Biochemist: What surface does the binder cover on this target, an archaeal protein with a DtxR-type helix-turn-helix domain?

Target: MRRKTIEEYIELIYELEKQGGQAQTGAIAEEMNITPPSVTEMLQKLEKEGYVHYKSYSGATLTGKGRRLANRLAKRHETIAEFFEMIGVDHDQAQIDACQIEHHISERSFQQLEKYVRSIQEKP

Starting minibinder: GLSREERRPLIRARYARNFAGLKQRYLQAVANTKAKYAALVASGEATAASERENEADLRHAEHVYIPMALRIQQQQQDELQ

Structure prediction before any mutation:
């Protein structure tokens, strides 16, 4: 199971929770433009891995582990996008590129990038 | 069934509807997030923390919907090939 796919589900579930409390299987399928059976299969897997609480007919909510991952990804995305804007990439392209990179960058590399970005933001 | 050439405009029309639907759901998520914060302001319950949360929620909506748009774009590209 690809890290990118897991992380995208977690981020979408978090967003849908913010909108209405539970991420319904049909809503996830609609947003990702895939079949409901495919969503059900992934939600069962995410539950086994401890990221979601999943109930048939009710949908999914994030566990504490799931929410921590979603928050980490949001921070990662923001930092990478800020880096691209600092080096002259326009906002829209920076957002697209950050989405493509955030699921593939190692934690070690991200920590160094974050240090660099923060050091520049703290300079007048 | 239909030939490849006959399927192409049908595929394009379907993905155009998918993109339009995705855009509308994104705009609704943004509107809902803004409305929640506006209610806090109107009731006098807004704090610096709730303002930061509102800004983070708006950024999160954008962060989530961009990959969904890219996914649909790739699906269309694959189906047209």

Structural biologist: A mostly helical, glutamate-rich one. The binder's first helix lies near target Gln19 and Glu30 to Asn33, while its second runs across Glu11 and Glu15 and reaches the stretch from His91 to Glu102. All structures and binding effects here are computed, not measured, and may be mistaken.

Biochemist: How would A29R/I66K change the binder's engagement with the target?

Structural biologist: It is predicted to strengthen it. In the first helix, Ala29 only rests against target Gln19; Arg29 adds salt bridges to Glu15 and Glu31, plausibly suiting this acidic patch. In the second, Lys66 largely gives up isoleucine's packing on target Gln95, Ile96 and Cys99. Neither mutation can be credited alone, but the pair becomes the current lead.

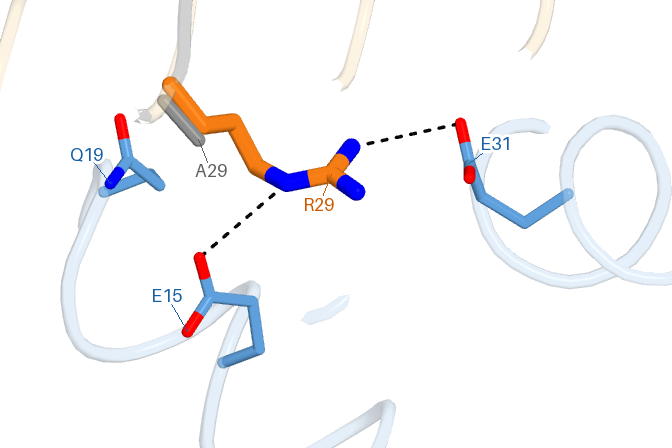
A29R near target Glu15, Gln19 and Glu31, with the old side chain gray, the new one orange and target residues blue. Each close-up shows one of several predicted models, with close polar atoms joined by dashes; a bond that most other predictions lack is treated as absent in the text.

Biochemist: Might the N18S/R29Y variant be expected to bind more poorly?

Structural biologist: Yes, much poorer binding is expected, and no reliable pose emerges. In the lead, binder Asn18 hydrogen-bonds to target Asn33. Serine may be too short for that, and tyrosine lacks the charge for Arg29's salt bridges.

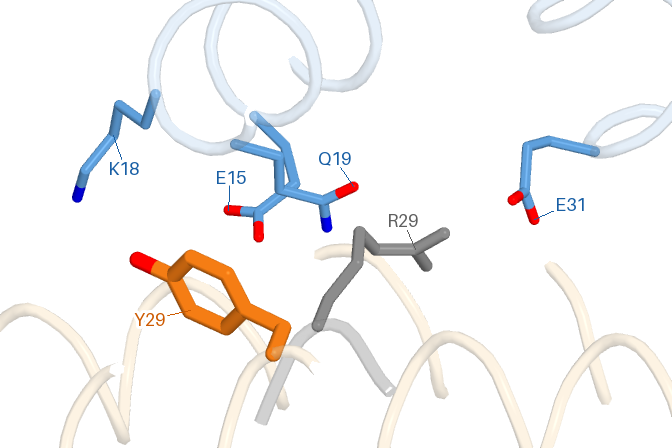
R29Y with target Glu15, Lys18, Gln19 and Glu31.

Biochemist: What's the binding verdict on R25N/K66F?

Structural biologist: Unfavorable: far weaker predicted binding. Arg25, in the binder's first helix, pairs with target Glu30 and Glu31, whereas asparagine keeps only a hydrogen bond and packing with Glu31. Phe66 settles against target Gln95, which apparently cannot offset the lost salt bridges.

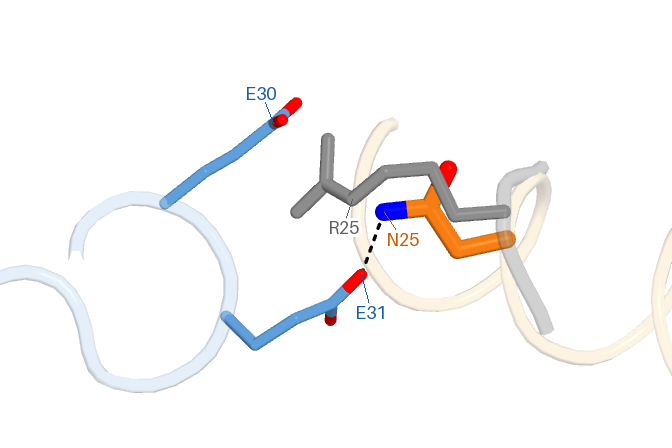
R25N beside target Glu30 and Glu31.

Biochemist: What would you expect from R25K/R29Q?

Structural biologist: Much weaker binding, likely; the binder cannot be placed with confidence. Glutamine removes the charge facing target Glu15 and Glu31. Lysine keeps the one facing Glu30, but may bridge neighboring carboxylates less well than arginine's broad guanidinium.

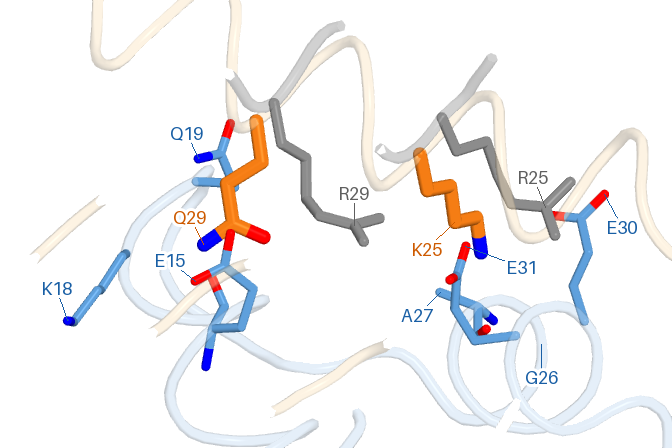
R25K/R29Q laid onto the earlier design's pose, near target Glu15, Gln19, Glu30 and Glu31.

Biochemist: Verdict on H63E/Q75A?

Structural biologist: Strongly detrimental in the prediction, with no dependable pose. His63, in the binder's second helix, hydrogen-bonds to target Glu11 and Glu102, which would probably repel a glutamate. Farther along, alanine cannot make Gln75's hydrogen bonds to target Met32 and Asn33.

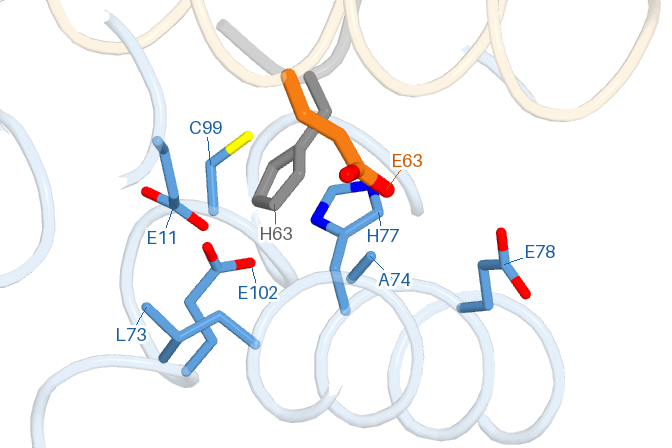
H63E overlaid on the earlier pose, among target Glu11, His77 and Glu102.

Biochemist: Claim: R59M/H60S and the current lead bind about equally. True or false?

Structural biologist: False; the variant is modelled to bind far worse. Methionine loses Arg59's salt bridge to target Glu78. Ser60 hydrogen-bonds to target Glu15 and Lys18 but lacks histidine's packing on Glu11, Tyr14 and Glu15, so polar contacts may not make up for the missing ring.

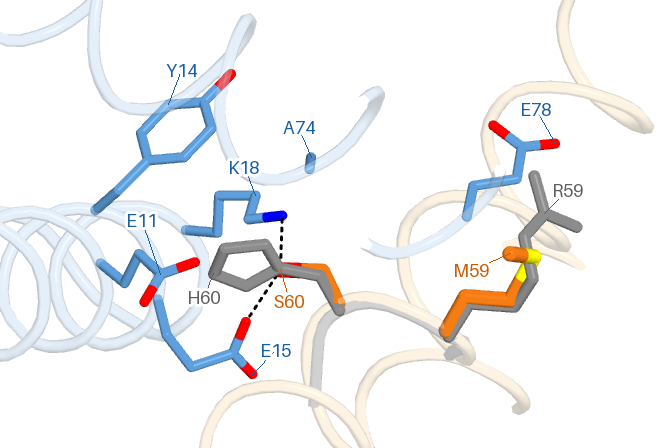
R59M/H60S with target Glu11, Tyr14, Glu15, Lys18 and Glu78.

Biochemist: How would A39K/N54S alter engagement?

Structural biologist: It is predicted to weaken it. Neither binder position, one in each helix, touches the target consistently before or after. Binder Leu22 and Arg29 lose some contacts, but nothing at the mutated sites explains why.

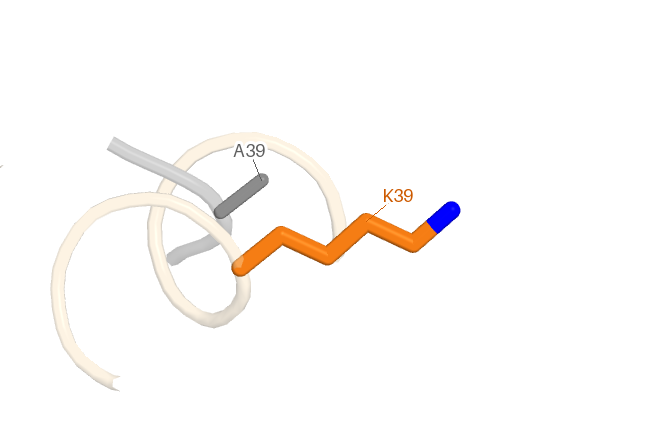
A39K, with no target residue close enough to draw.

Biochemist: Might R25N/A61K be expected to bind more poorly?

Structural biologist: Yes, far more poorly by prediction, and its placement is uncertain. Asparagine cannot form Arg25's salt bridges to target Glu30 and Glu31. Binder Ala61 only grazes target Glu15, and without a trustworthy pose the lysine's role is unclear.

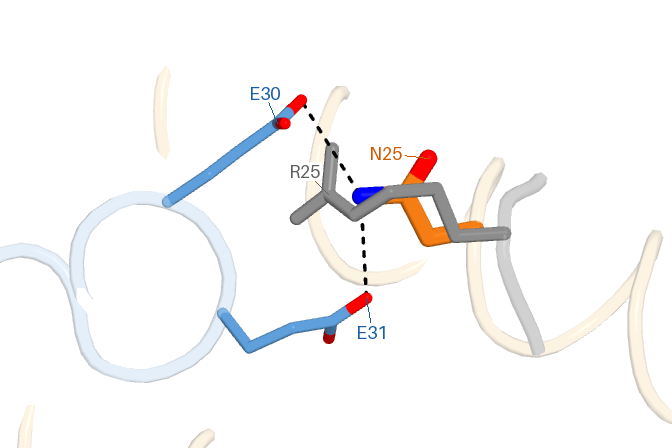
R25N near target Glu30 and Glu31.

Biochemist: What's the binding verdict on R29S/K66I?

Structural biologist: Unfavorable: much weaker computed binding. Ile66 regains its packing on target Gln95, Ile96 and Cys99, but Ser29 offers only a hydrogen bond to Glu15 in place of arginine's salt bridges. Binder Asn32 and Thr33 also let go of target Gln19. This nearly reverses the mutations that made the lead, and fits a preference for positive charge here.

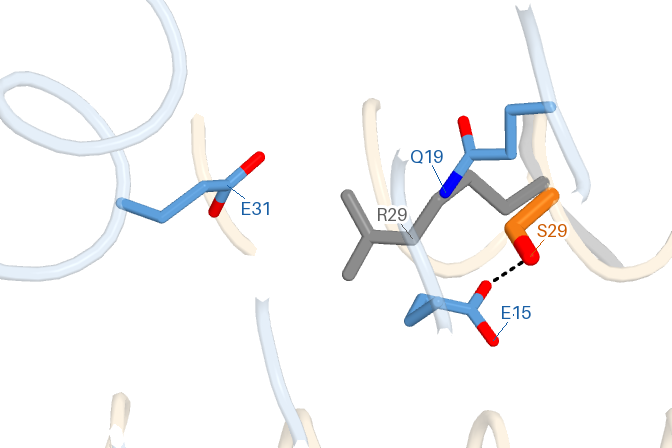
R29S with target Glu15, Gln19 and Glu31.

Biochemist: What would you expect if Y15S/R71F were applied?

Structural biologist: Probably much weaker binding, with no convincing pose. Binder Tyr15 merely brushes target Asn33, while Arg71 forms a salt bridge with Glu8 and lies against Met32. Phenylalanine cannot replace that charge, though losing the tyrosine could also disturb the binder's fold.

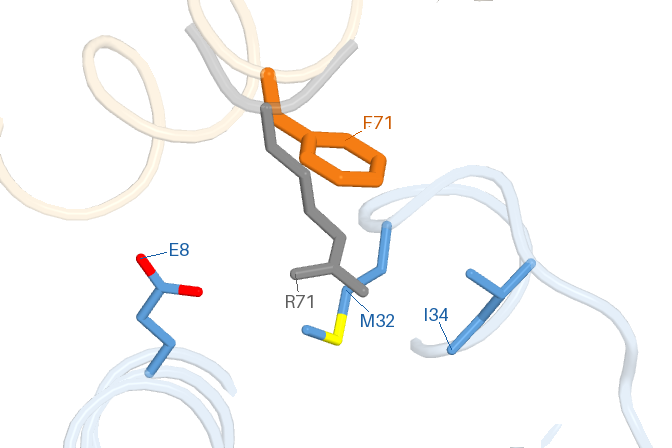
R71F superimposed on the earlier pose, beside target Glu8, Met32 and Ile34.

Biochemist: Verdict on R25A/A61K?

Structural biologist: Highly detrimental, as modelled. Ala25 scarcely reaches target Glu31, and both salt bridges go. Lys61 pairs with target Glu15, but sits near the like charge of Lys18, and binder Arg29 loses its own bridge to Glu15. The lysine may simply displace an existing partner.

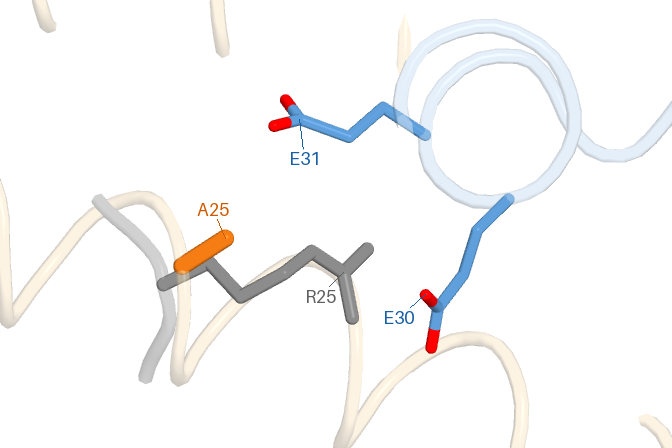
R25A beside target Glu30 and Glu31.

Biochemist: Claim: R59K/Q75L binds about as well as the current lead. True or false?

Structural biologist: False; predicted binding is far worse, and no pose is credible. Lysine retains the charge Arg59 presents to target Glu78, though with less reach. Leucine cannot reproduce Gln75's hydrogen bonds to the target backbone at Met32 and Asn33, which may be the larger loss.

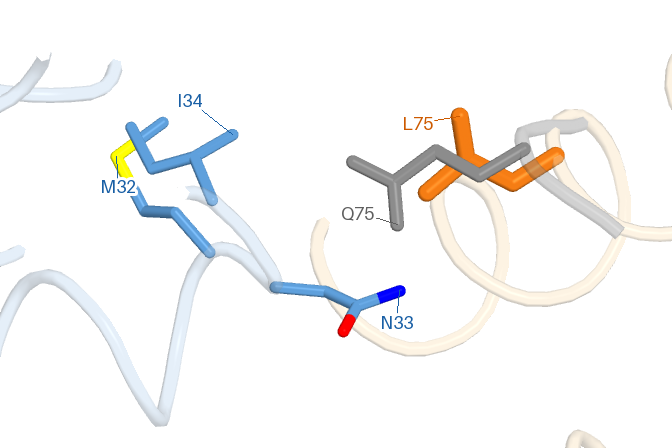
Q75L with target Met32, Asn33 and Ile34.

Biochemist: How would P67Q/Q74E change engagement?

Structural biologist: It is predicted to strengthen it. Pro67, in the binder's second helix, touches only target Cys99; glutamine keeps that contact, adds hydrogen bonds to Glu8 and His103, and may make the helix more regular. Gln74 has no lasting contact, whereas Glu74 pairs with target Lys4. Binder Leu70 also comes to rest on target Cys99 and Gln100. The mutations share the credit, and this design, retaining A29R/I66K, becomes the current lead.

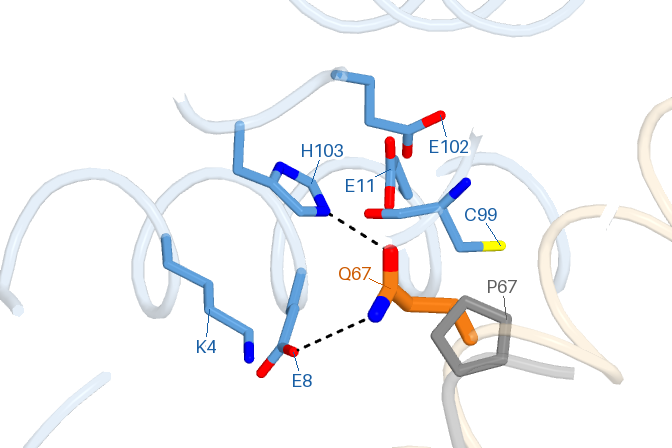
P67Q among target Glu8, Cys99 and His103.

Biochemist: Might R25M/E62K be expected to bind more poorly?

Structural biologist: Yes, much poorer binding is expected, without a settled pose. Methionine is long but uncharged, so it cannot pair with target Glu30 and Glu31. Binder Glu62 hydrogen-bonds to target His91 while sitting near Asp92; lysine could ease that repulsion but might forfeit the bond.

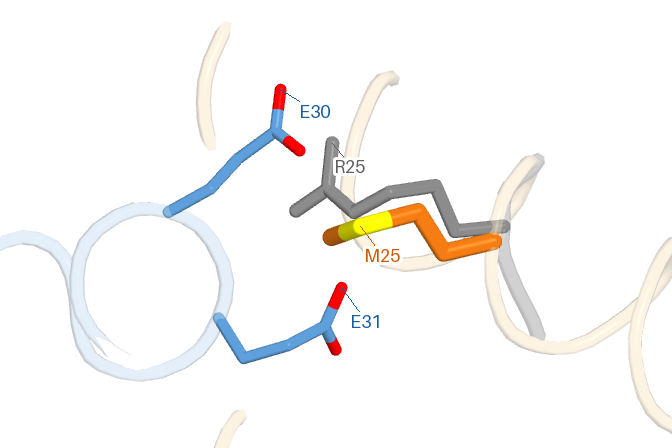
R25M laid onto the earlier pose, near target Glu30 and Glu31.

Biochemist: What's the binding verdict on V64R/Q67F?

Structural biologist: Unfavorable: far weaker predicted binding, and no clear placement. Binder Val64 nestles against target Glu11, Leu12 and Glu15, where arginine may be too bulky despite its charge. Phenylalanine gives up Gln67's hydrogen bonds to target Glu8 and His103.

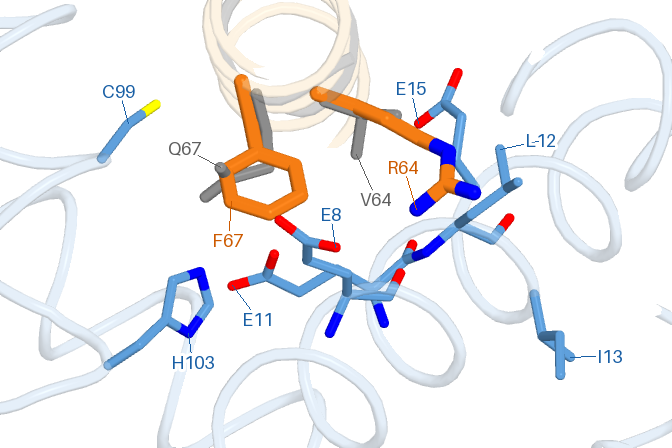
V64R/Q67F overlaid on the earlier pose, with target Glu8, Glu11, Leu12, Glu15 and His103.

Biochemist: What would you expect from Y15T/H63N?

Structural biologist: Weaker binding, likely. Thr15 loses tyrosine's faint contact with target Asn33. Asn63 keeps histidine's hydrogen bonds to target Glu11 and His77 but no longer reaches Glu102, and binder Gln67 leaves target Glu8. The smaller amide seems only a partial substitute for the ring.

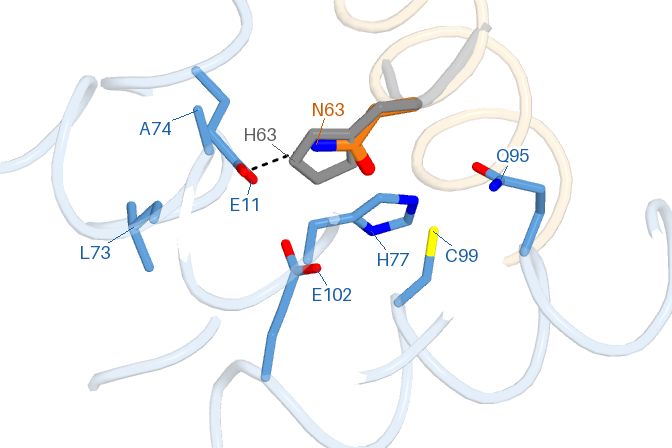
H63N among target Glu11, His77 and Glu102.

Biochemist: Verdict on L22N/R71Y?

Structural biologist: Severely detrimental by prediction, leaving the pose unresolved. Binder Leu22 hardly meets target Glu31, but Arg71 pairs with Glu8 and hydrogen-bonds to the Met32 backbone. Tyrosine, like phenylalanine, lacks the charge, although Asn22 may contribute too.

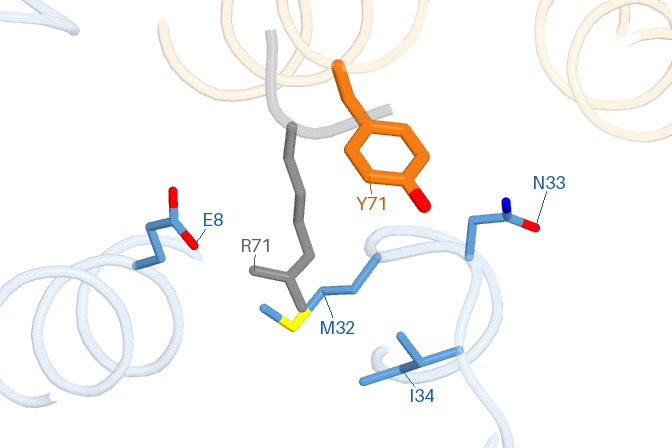
R71Y superimposed on the earlier pose, near target Glu8, Met32 and Asn33.

Biochemist: Claim: A61S/E62Q and the current lead bind about equally. True or false?

Structural biologist: True, about equally in the prediction. Ser61 gains a hydrogen bond to target Glu15. Gln62 loses glutamate's contacts with target His91 and Gln95, but also its repulsion from Asp92. These effects may cancel, and the lead stays.

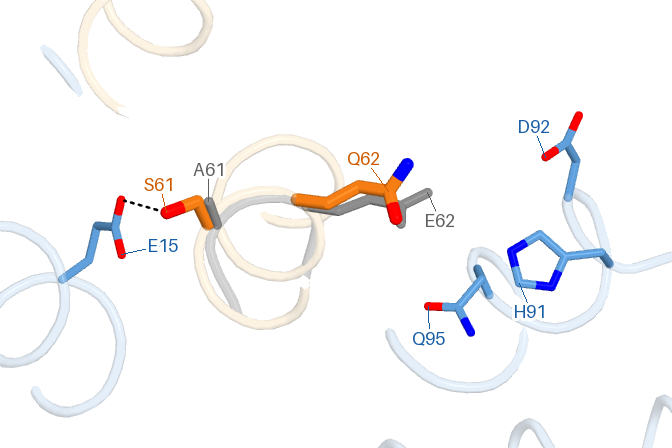
A61S/E62Q with target Glu15, His91, Asp92 and Gln95.

Biochemist: Which design comes out best overall?

Structural biologist: A29R/I66K/P67Q/Q74E, predicted to bind far better than the start, with a confidently modelled interface. In it, binder Arg29 keeps its salt bridge to target Glu31, and Lys66 pairs with target Asp92.

Final binder: GLSREERRPLIRARYARNFAGLKQRYLQRVANTKAKYAALVASGEATAASERENEADLRHAEHVYKQMALRIQEQQQDELQ

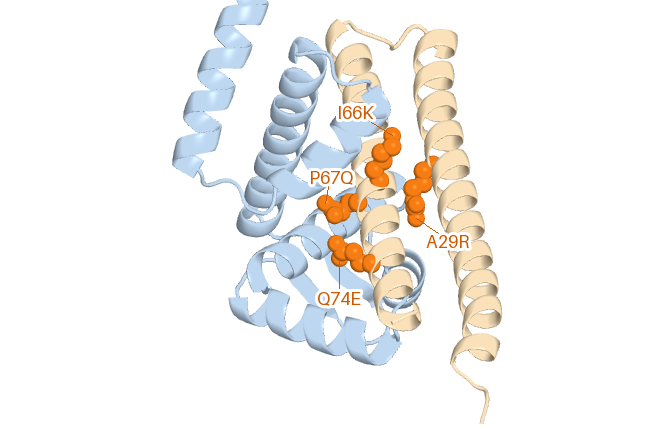
The final complex, with the target pale blue, the binder pale orange and side chains that differ from the start as orange spheres.

Biochemist: So what does this target want from a binder?

Structural biologist: The predictions favor long, positive side chains facing its acids: binder Arg25 and Arg29 at target Glu30 and Glu31, Arg59 at Glu78, Arg71 at Glu8, and perhaps Lys66 at Asp92. Acids suit its lysines, with binder Glu74 at target Lys4 and Asp57 at Lys18.

Along the binder's second helix, they favor histidines at 60 and 63 that both pack and hydrogen-bond, a compact valine at 64, and glutamines at 67 and 75 to bond with target Glu8, His103 and the loop at Asn33. Binder positions 61 and 62 seem more tolerant, accepting serine and glutamine together.

Avoid shortening or neutralizing those arginines, putting an acid at 63, crowding 64 or making the glutamines hydrophobic. Since the mutations all come in pairs, each preference for a single position remains an inference.